Q: A methionine on a loop of the target, a YceI-like lipid/polyisoprenoid-binding protein from Bacteroidota, meets two helices of a 64-residue minibinder. These are the sequences.

Target: MQKKLFFLVLLLASATVFGQSKFIAKNAYISFYSSTPMEDILGESNEAVTILNAETGEIGFQALMTTFHFKRALMEEHFNENYMESTKFPKAKFNGKIDGFNKDMLKAPLANIKITGLLNVHGVEKSITVNGMLGLESGKLVATSKFKVTPEDYGITIPSLVRDKIGKEMEITVKAIYLPFGN

Starting binder: MKYTEEEIREYFDEAMEVAKESGAGEKIFLGVIAIARAYEKGSEELDKKIDEFKEFLKEIRRKR

The two are predicted to dock like this:
Amino acid sequence: MQKKLFFLVLLLASATVFGQSKFIAKNAYISFYSSTPMEDILGESNEAVTILNAETGEIGFQALMTTFHFKRALMEEHFNENYMESTKFPKAKFNGKIDGFNKDMLKAPLANIKITGLLNVHGVEKSITVNGMLGLESGKLVATSKFKVTPEDYGITIPSLVRDKIGKEMEITVKAIYLPFGN
Amino acid sequence: MKYTEEEIREYFDEAMEVAKESGAGEKIFLGVIAIARAYEKGSEELDKKIDEFKEFLKEIRRKR
């Protein structure tokens, strides 16, 4: 019994290496950051989900707004109620593709990539191209990206009286460690 | 309306200085945003919000 179970586990592992079609990260990191003269704004989540299609280089990414944590409870409340309107728009989503994707990238050391796709935030969808990195780091398939968004492009308003004193951009940081998923 | 736009902007500049001098930056930020939004909407509550915010800033400075 144990030898047959061990052999079956080895066969499944071997099959996943040869027939692997997708990778998933269920606890991906995402943050957004902006500095203001009064208070720095930093929201972080370790509960984002991303799937990479190993055949096409397509990437899906999703984060629930309510999973973002802030240093202070009042800032978190403001973010969800007054900034993102999280009850109406509970998710940020990205669906895109790695530019010039080649399967060998999944077996190569970490290297620069560009990803082009549709970012949906606050119910507004826009095409973006972002810089990132993809590849093996310490034996794990890793994807990272750092890019800027302008919240007003997504219908998130900044009052005119303070617009020149508050940064117009937010810096987004993403890190995912992928595991084999499906077949 | 009791306050001009220029006066409101001057109060925001004061608020930023108070934020640098205190640990109340979050509440100051949220107060500034609330006033700026009330101004855009032409809220009947604007003068009250500004008056309350000015008293809040004075209170923070007194504790220093």

What surrounds that methionine?

A: It is the target's Met38, flanked by Pro37 and Glu39. The site also includes a helical stretch with Leu74, Met75, His78 and Tyr83, and a loop carrying Pro159, Ser160, Leu161, Val162, Lys165 and Ile166. The structures here are computed, so every effect on binding is a prediction, not a measurement.

Q: What does Arg37Glu do in the binder's second helix?

A: It is superior by the score and becomes the best design so far. Arginine hydrogen-bonds to the target's Thr157 and rests on Pro159, whereas glutamate hydrogen-bonds to the target's His78 and Tyr83. Both can donate hydrogen bonds, which probably suits a carboxylate.

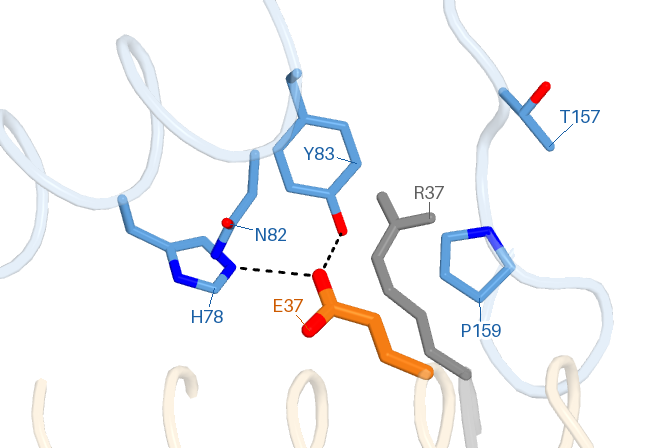
Arg37Glu near the target's His78, Tyr83 and Thr157, with the old side chain gray, the new one orange and target residues blue. Here and below, any dashes link polar atoms that lie close in one sampled model; a bond that most other predictions lack is treated as absent in the text.

Q: And Glu26Tyr, earlier in that helix?

A: It is level by the score and is not kept. Glutamate forms a salt bridge with the target's Arg72 and a hydrogen bond to the Met75 backbone. Tyrosine lies against Glu39, Arg72 and Met75, apparently a fair exchange.

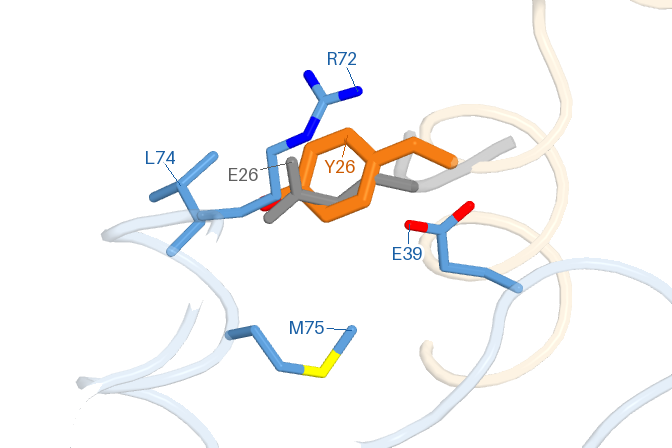
Glu26Tyr with the target's Glu39, Arg72 and Met75.

Q: What about Glu5Ala, in the first helix?

A: The score is essentially unchanged, so Glu5 stays. Glutamate leans on the target's Leu161 and alanine hardly reaches it, suggesting that this contact contributes little.

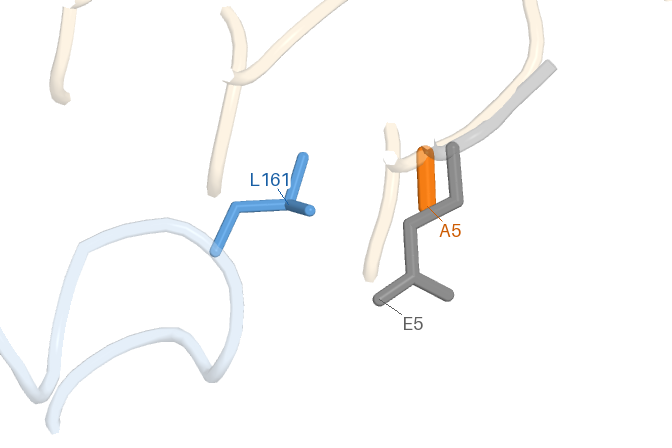
Glu5Ala beside the target's Leu161.

Q: How does Leu30Arg with Glu37Asp fare?

A: That variant is far inferior by the score, with no reliable bound arrangement. Leucine had covered the target's Leu74, Met75 and His78, a largely nonpolar patch that may resist a charge. Aspartate may also be too short for glutamate's hydrogen bonds. Either could be responsible.

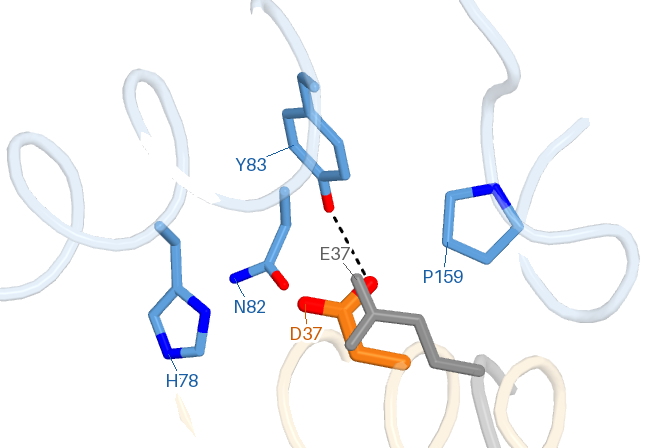
Glu37Asp with the target's His78, Asn82 and Tyr83.

Q: What happens with Met16Tyr, in the first helix?

A: By the score it is superior, and it is carried forward. Both side chains touch the target's Pro37, Met38 and Lys165, so new partners do not explain the gain. A broad, rigid ring may simply cover them better. The binder's Arg9 also picks up a hydrogen bond to the target's Leu161 backbone.

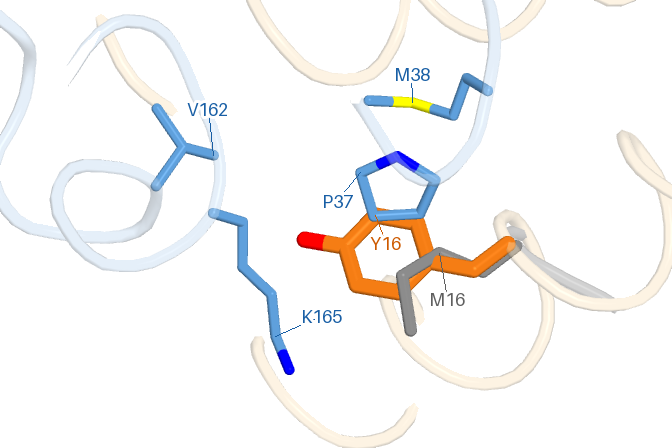
Met16Tyr with the target's Pro37, Met38 and Lys165.

Q: And Tyr16Asp together with Ala36Val?

A: The pair is far inferior by the score. Aspartate gains a salt bridge to the target's Lys165 but gives up Met38. Valine, in the second helix, touches the target's Pro159 and Leu161 where alanine touched Pro159 and Val162. Lost nonpolar cover and crowding are both plausible causes.

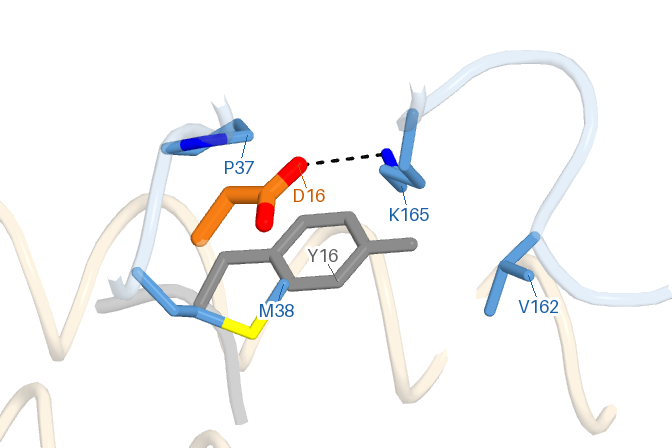
Tyr16Asp with the target's Pro37, Met38 and Lys165.

Q: What comes of Phe12Gln, Gly25Ala and Glu26Phe?

A: By the score, the result is inferior by a wide margin. Phe12 sits on the target's Leu161 and Val162, which glutamine only grazes. Ala25 loses glycine's faint contact with Met38 and Glu39, and Phe26 keeps its neighbors but cannot form the Arg72 salt bridge. Since tyrosine is tolerated at 26, losing the ring at 12 is a reasonable but unproven suspect.

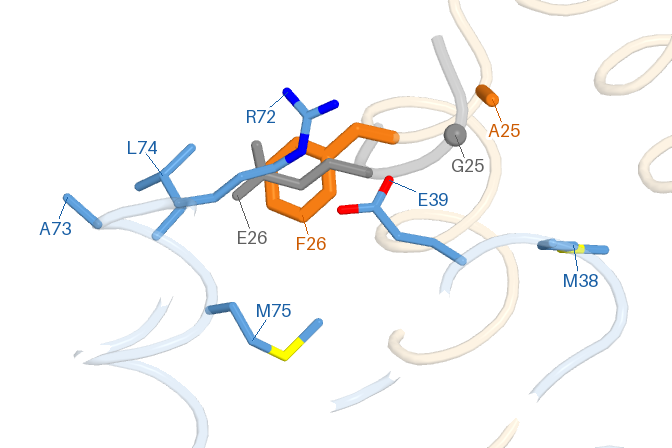
Glu26Phe and Gly25Ala with the target's Met38, Glu39, Arg72 and Met75.

Q: How about Tyr16Glu with Ala36Gly?

A: This is inferior by the score. Glutamate retains tyrosine's target partners and adds a salt bridge to Lys165, while glycine nearly loses touch with Pro159 and Val162 and may loosen the helix. The blame cannot be divided, but the salt bridge does not rescue the variant.

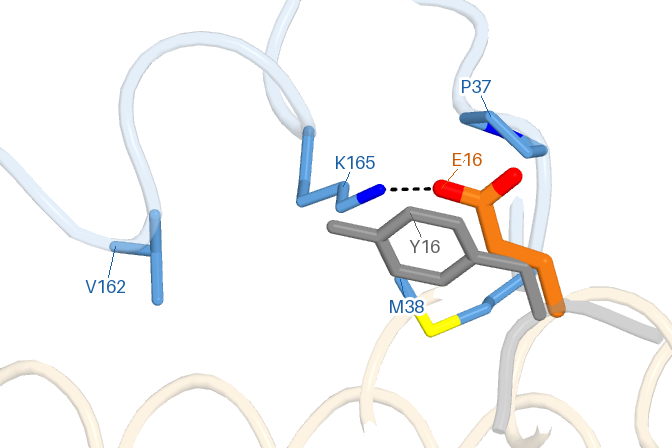
Tyr16Glu with the target's Pro37, Met38 and Lys165.

Q: What does Glu37His do alone?

A: It proves far inferior by the score. Histidine rests against the target's His78, but the hydrogen bonds to His78 and Tyr83 vanish. This position seems to favor glutamate's combination of reach and hydrogen-bond acceptors.

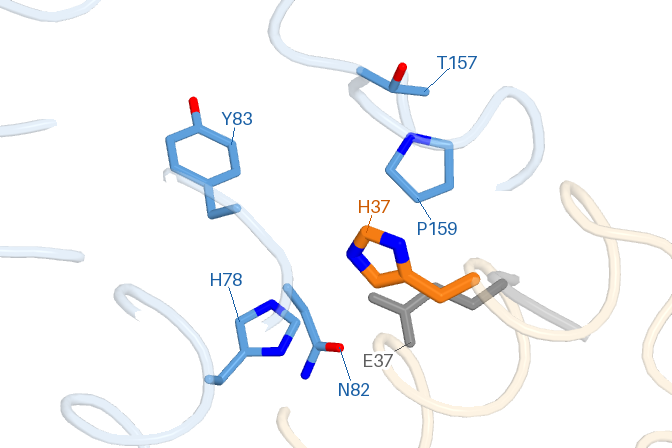
Glu37His with the target's His78, Asn82 and Tyr83.

Q: And Arg9Phe, Glu37Tyr and Glu40Thr?

A: Together they are far inferior by the score, and the binder's placement becomes uncertain. The original residues hydrogen-bond to the target's Leu161 backbone, to His78 and Tyr83, and to Ser160, respectively. Disturbing all these polar links may be too much, though none is isolated here.

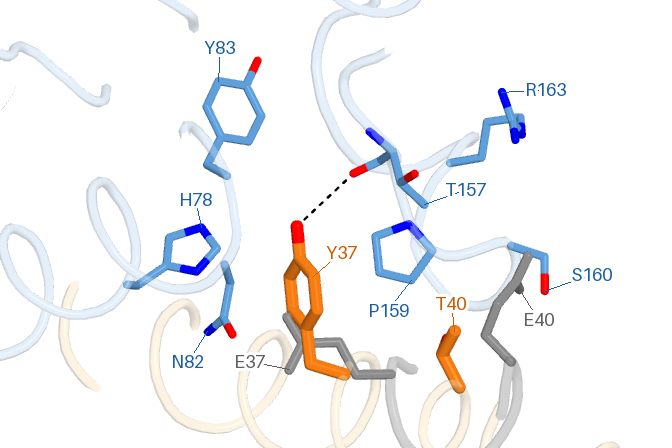
Glu37Tyr and Glu40Thr with the target's His78, Tyr83, Pro159 and Ser160.

Q: What about Phe12Val, Phe29Met and Tyr39Trp?

A: The score rates this far inferior, and no dependable complex emerges. The binder's Phe12 and Tyr39 had both touched the target's Leu161, while Phe29 spanned Thr36, Met38, Glu39, Ile41 and Met75. The new residues remain hydrophobic, so shape probably matters as well.

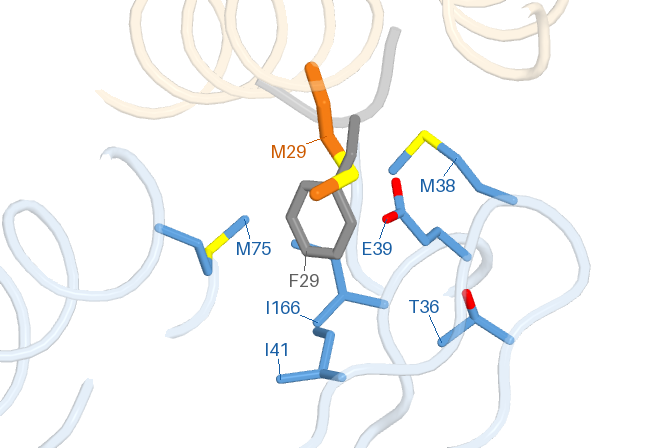
Phe29Met with the target's Met38, Ile41 and Met75.

Q: How do Glu26Tyr, Phe29Tyr and Glu40Asp do together?

A: They are superior by the score, and all three are kept. Tyr26 again trades away the Arg72 salt bridge. Tyr29 holds the target's Met38, Glu39 and Met75, exchanging Thr36 and Ile41 for Ile166. The binder's Asp40 preserves the hydrogen bonds to Ser160, although Glu37 loses its bond to Tyr83. Glu26Tyr alone was neutral earlier, so the gain may come from the other substitutions or the combination.

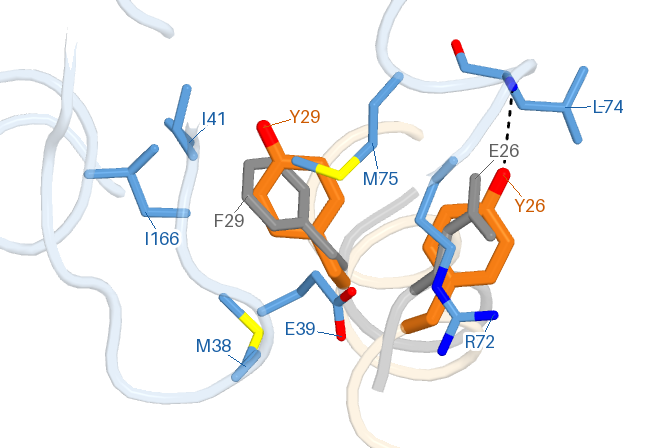
Phe29Tyr and Glu26Tyr with the target's Met38, Glu39, Arg72, Met75 and Ile166.

Q: What follows from Gly25Ser and Ile33Met, both in the second helix?

A: This variant is superior by the score and becomes the best design so far. Serine hydrogen-bonds to the target's Glu39, which glycine only brushed. Isoleucine scarcely reached the target's His78, Tyr83, Val162 and Ile166, while the longer, flexible methionine settles against them and Pro159. Both substitutions could contribute.

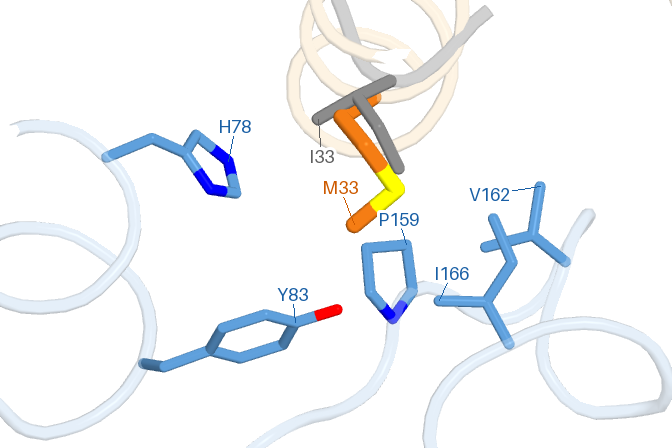
Ile33Met among the target's His78, Tyr83, Pro159, Val162 and Ile166.

Q: And Glu7Gln?

A: It ties by the score and is left out. Neither side chain at this first-helix position makes lasting contact with the target.

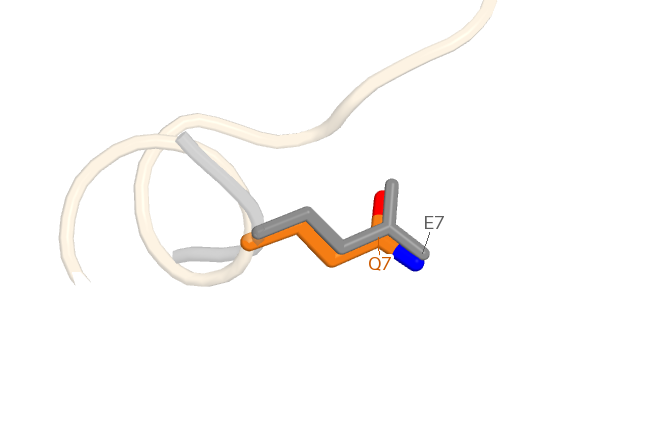
Glu7Gln, with no target residue close enough to draw.

Q: What about Asp13Lys, Ala24Lys and Phe56Leu?

A: The score stays about even, and none is adopted. Positions 13 and 56 have no stable target contact before or after. Lys24, in a binder loop, newly hydrogen-bonds to the target's Ser35 and Thr36 backbone and forms a salt bridge with the target's Asp40. The binder's Arg9 and Ser25 lose their hydrogen bonds to Leu161 and Glu39, perhaps canceling the gain.

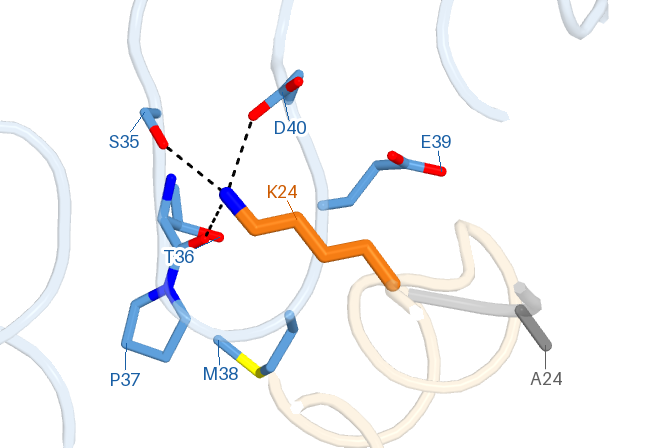
Ala24Lys, with the old binder laid onto the new pose, near the target's Ser35, Thr36 and Asp40.

Q: And Asp13Lys by itself?

A: It too is equivalent by the score and is not retained. Asp13 paired with the target's Lys165 in the starting design, but neither residue steadily engages the target here, which may be why reversing the charge is tolerated.

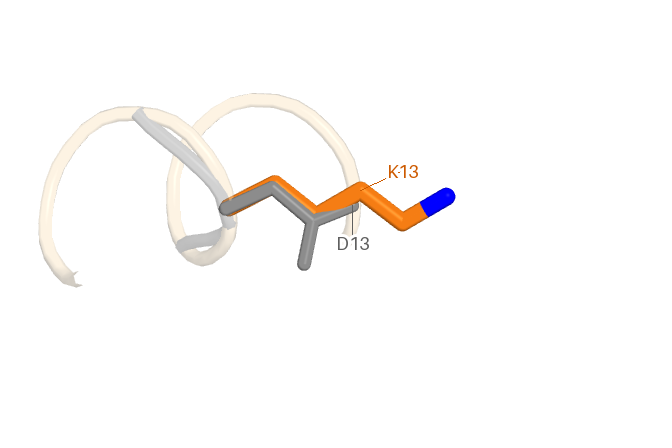
Asp13Lys, with no target residue near enough to show.

Q: How do Arg9Tyr, Tyr16Asp and Tyr29Asn fare?

A: By the score they are far inferior. Tyr9 touches the target's Leu161 without arginine's hydrogen bond. Asp16 bridges to Lys165 but abandons Pro37 and Met38. Asn29 holds only Met38, giving up Glu39, Ile41, Met75, Ile166 and a hydrogen bond to Tyr83. Small polar residues probably cannot replace these rings, though the effects are not separable.

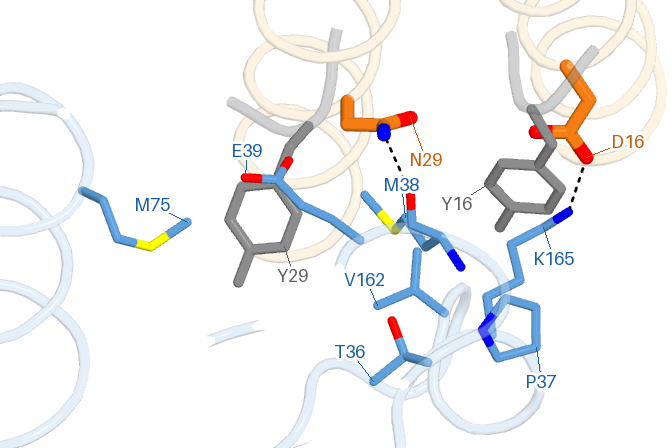
Tyr29Asn and Tyr16Asp with the target's Pro37, Met38, Met75 and Lys165.

Q: What does Ser25Asp do?

A: It is inferior by the score. Serine's hydrogen bond to the target's Glu39 gives way to two neighboring negative charges, which likely repel.

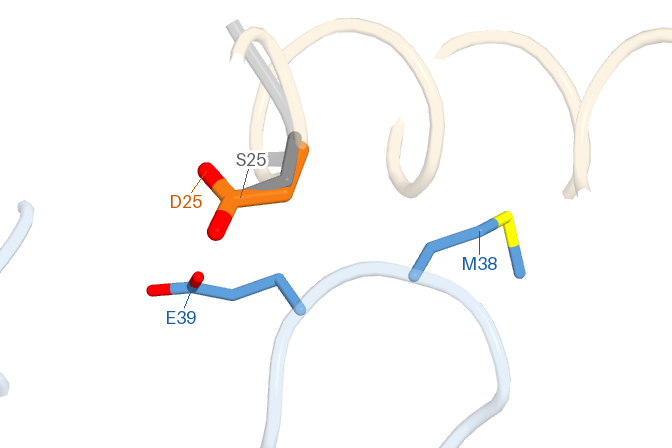
Ser25Asp beside the target's Met38 and Glu39.

Q: Which design is best overall?

A: The one carrying Met16Tyr, Gly25Ser, Glu26Tyr, Phe29Tyr, Ile33Met, Arg37Glu and Glu40Asp. It is far superior to the start by the score, with a confidently predicted interface.

Its sequence: MKYTEEEIREYFDEAYEVAKESGASYKIYLGVMAIAEAYDKGSEELDKKIDEFKEFLKEIRRKR

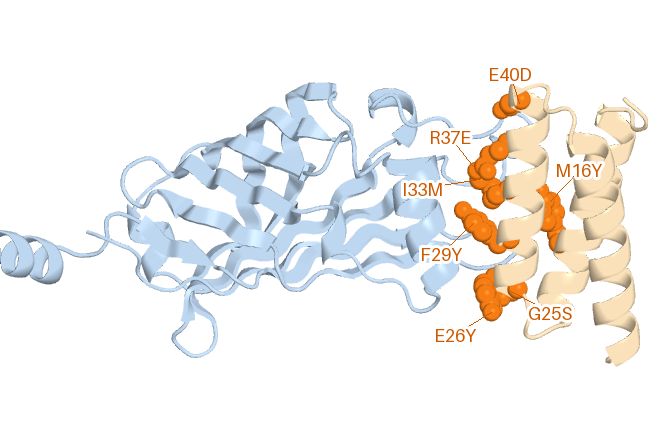
The final complex, with the target pale blue, the binder pale orange and side chains that differ from the start as orange spheres.

Q: What does this target want from a binder?

A: The predictions favor aromatic rings at binder positions 16 and 29, around the target's Met38, and at 12, against Leu161 and Val162. They favor Leu30 on the target's helical patch, Met33 reaching between that helix and the Pro159 loop, and a compact Ala36. Much of this rests on combined substitutions.

Among polar contacts, they favor glutamate at 37 for the target's His78, serine at 25 for Glu39, an acid at 40 for Ser160 and arginine at 9 for the Leu161 backbone. Binder positions 5, 7, 13 and 26 tolerate some change. The predictions argue against histidine at 37, a negative charge beside the target's Glu39, and trading broad packing for a salt bridge to its Lys165.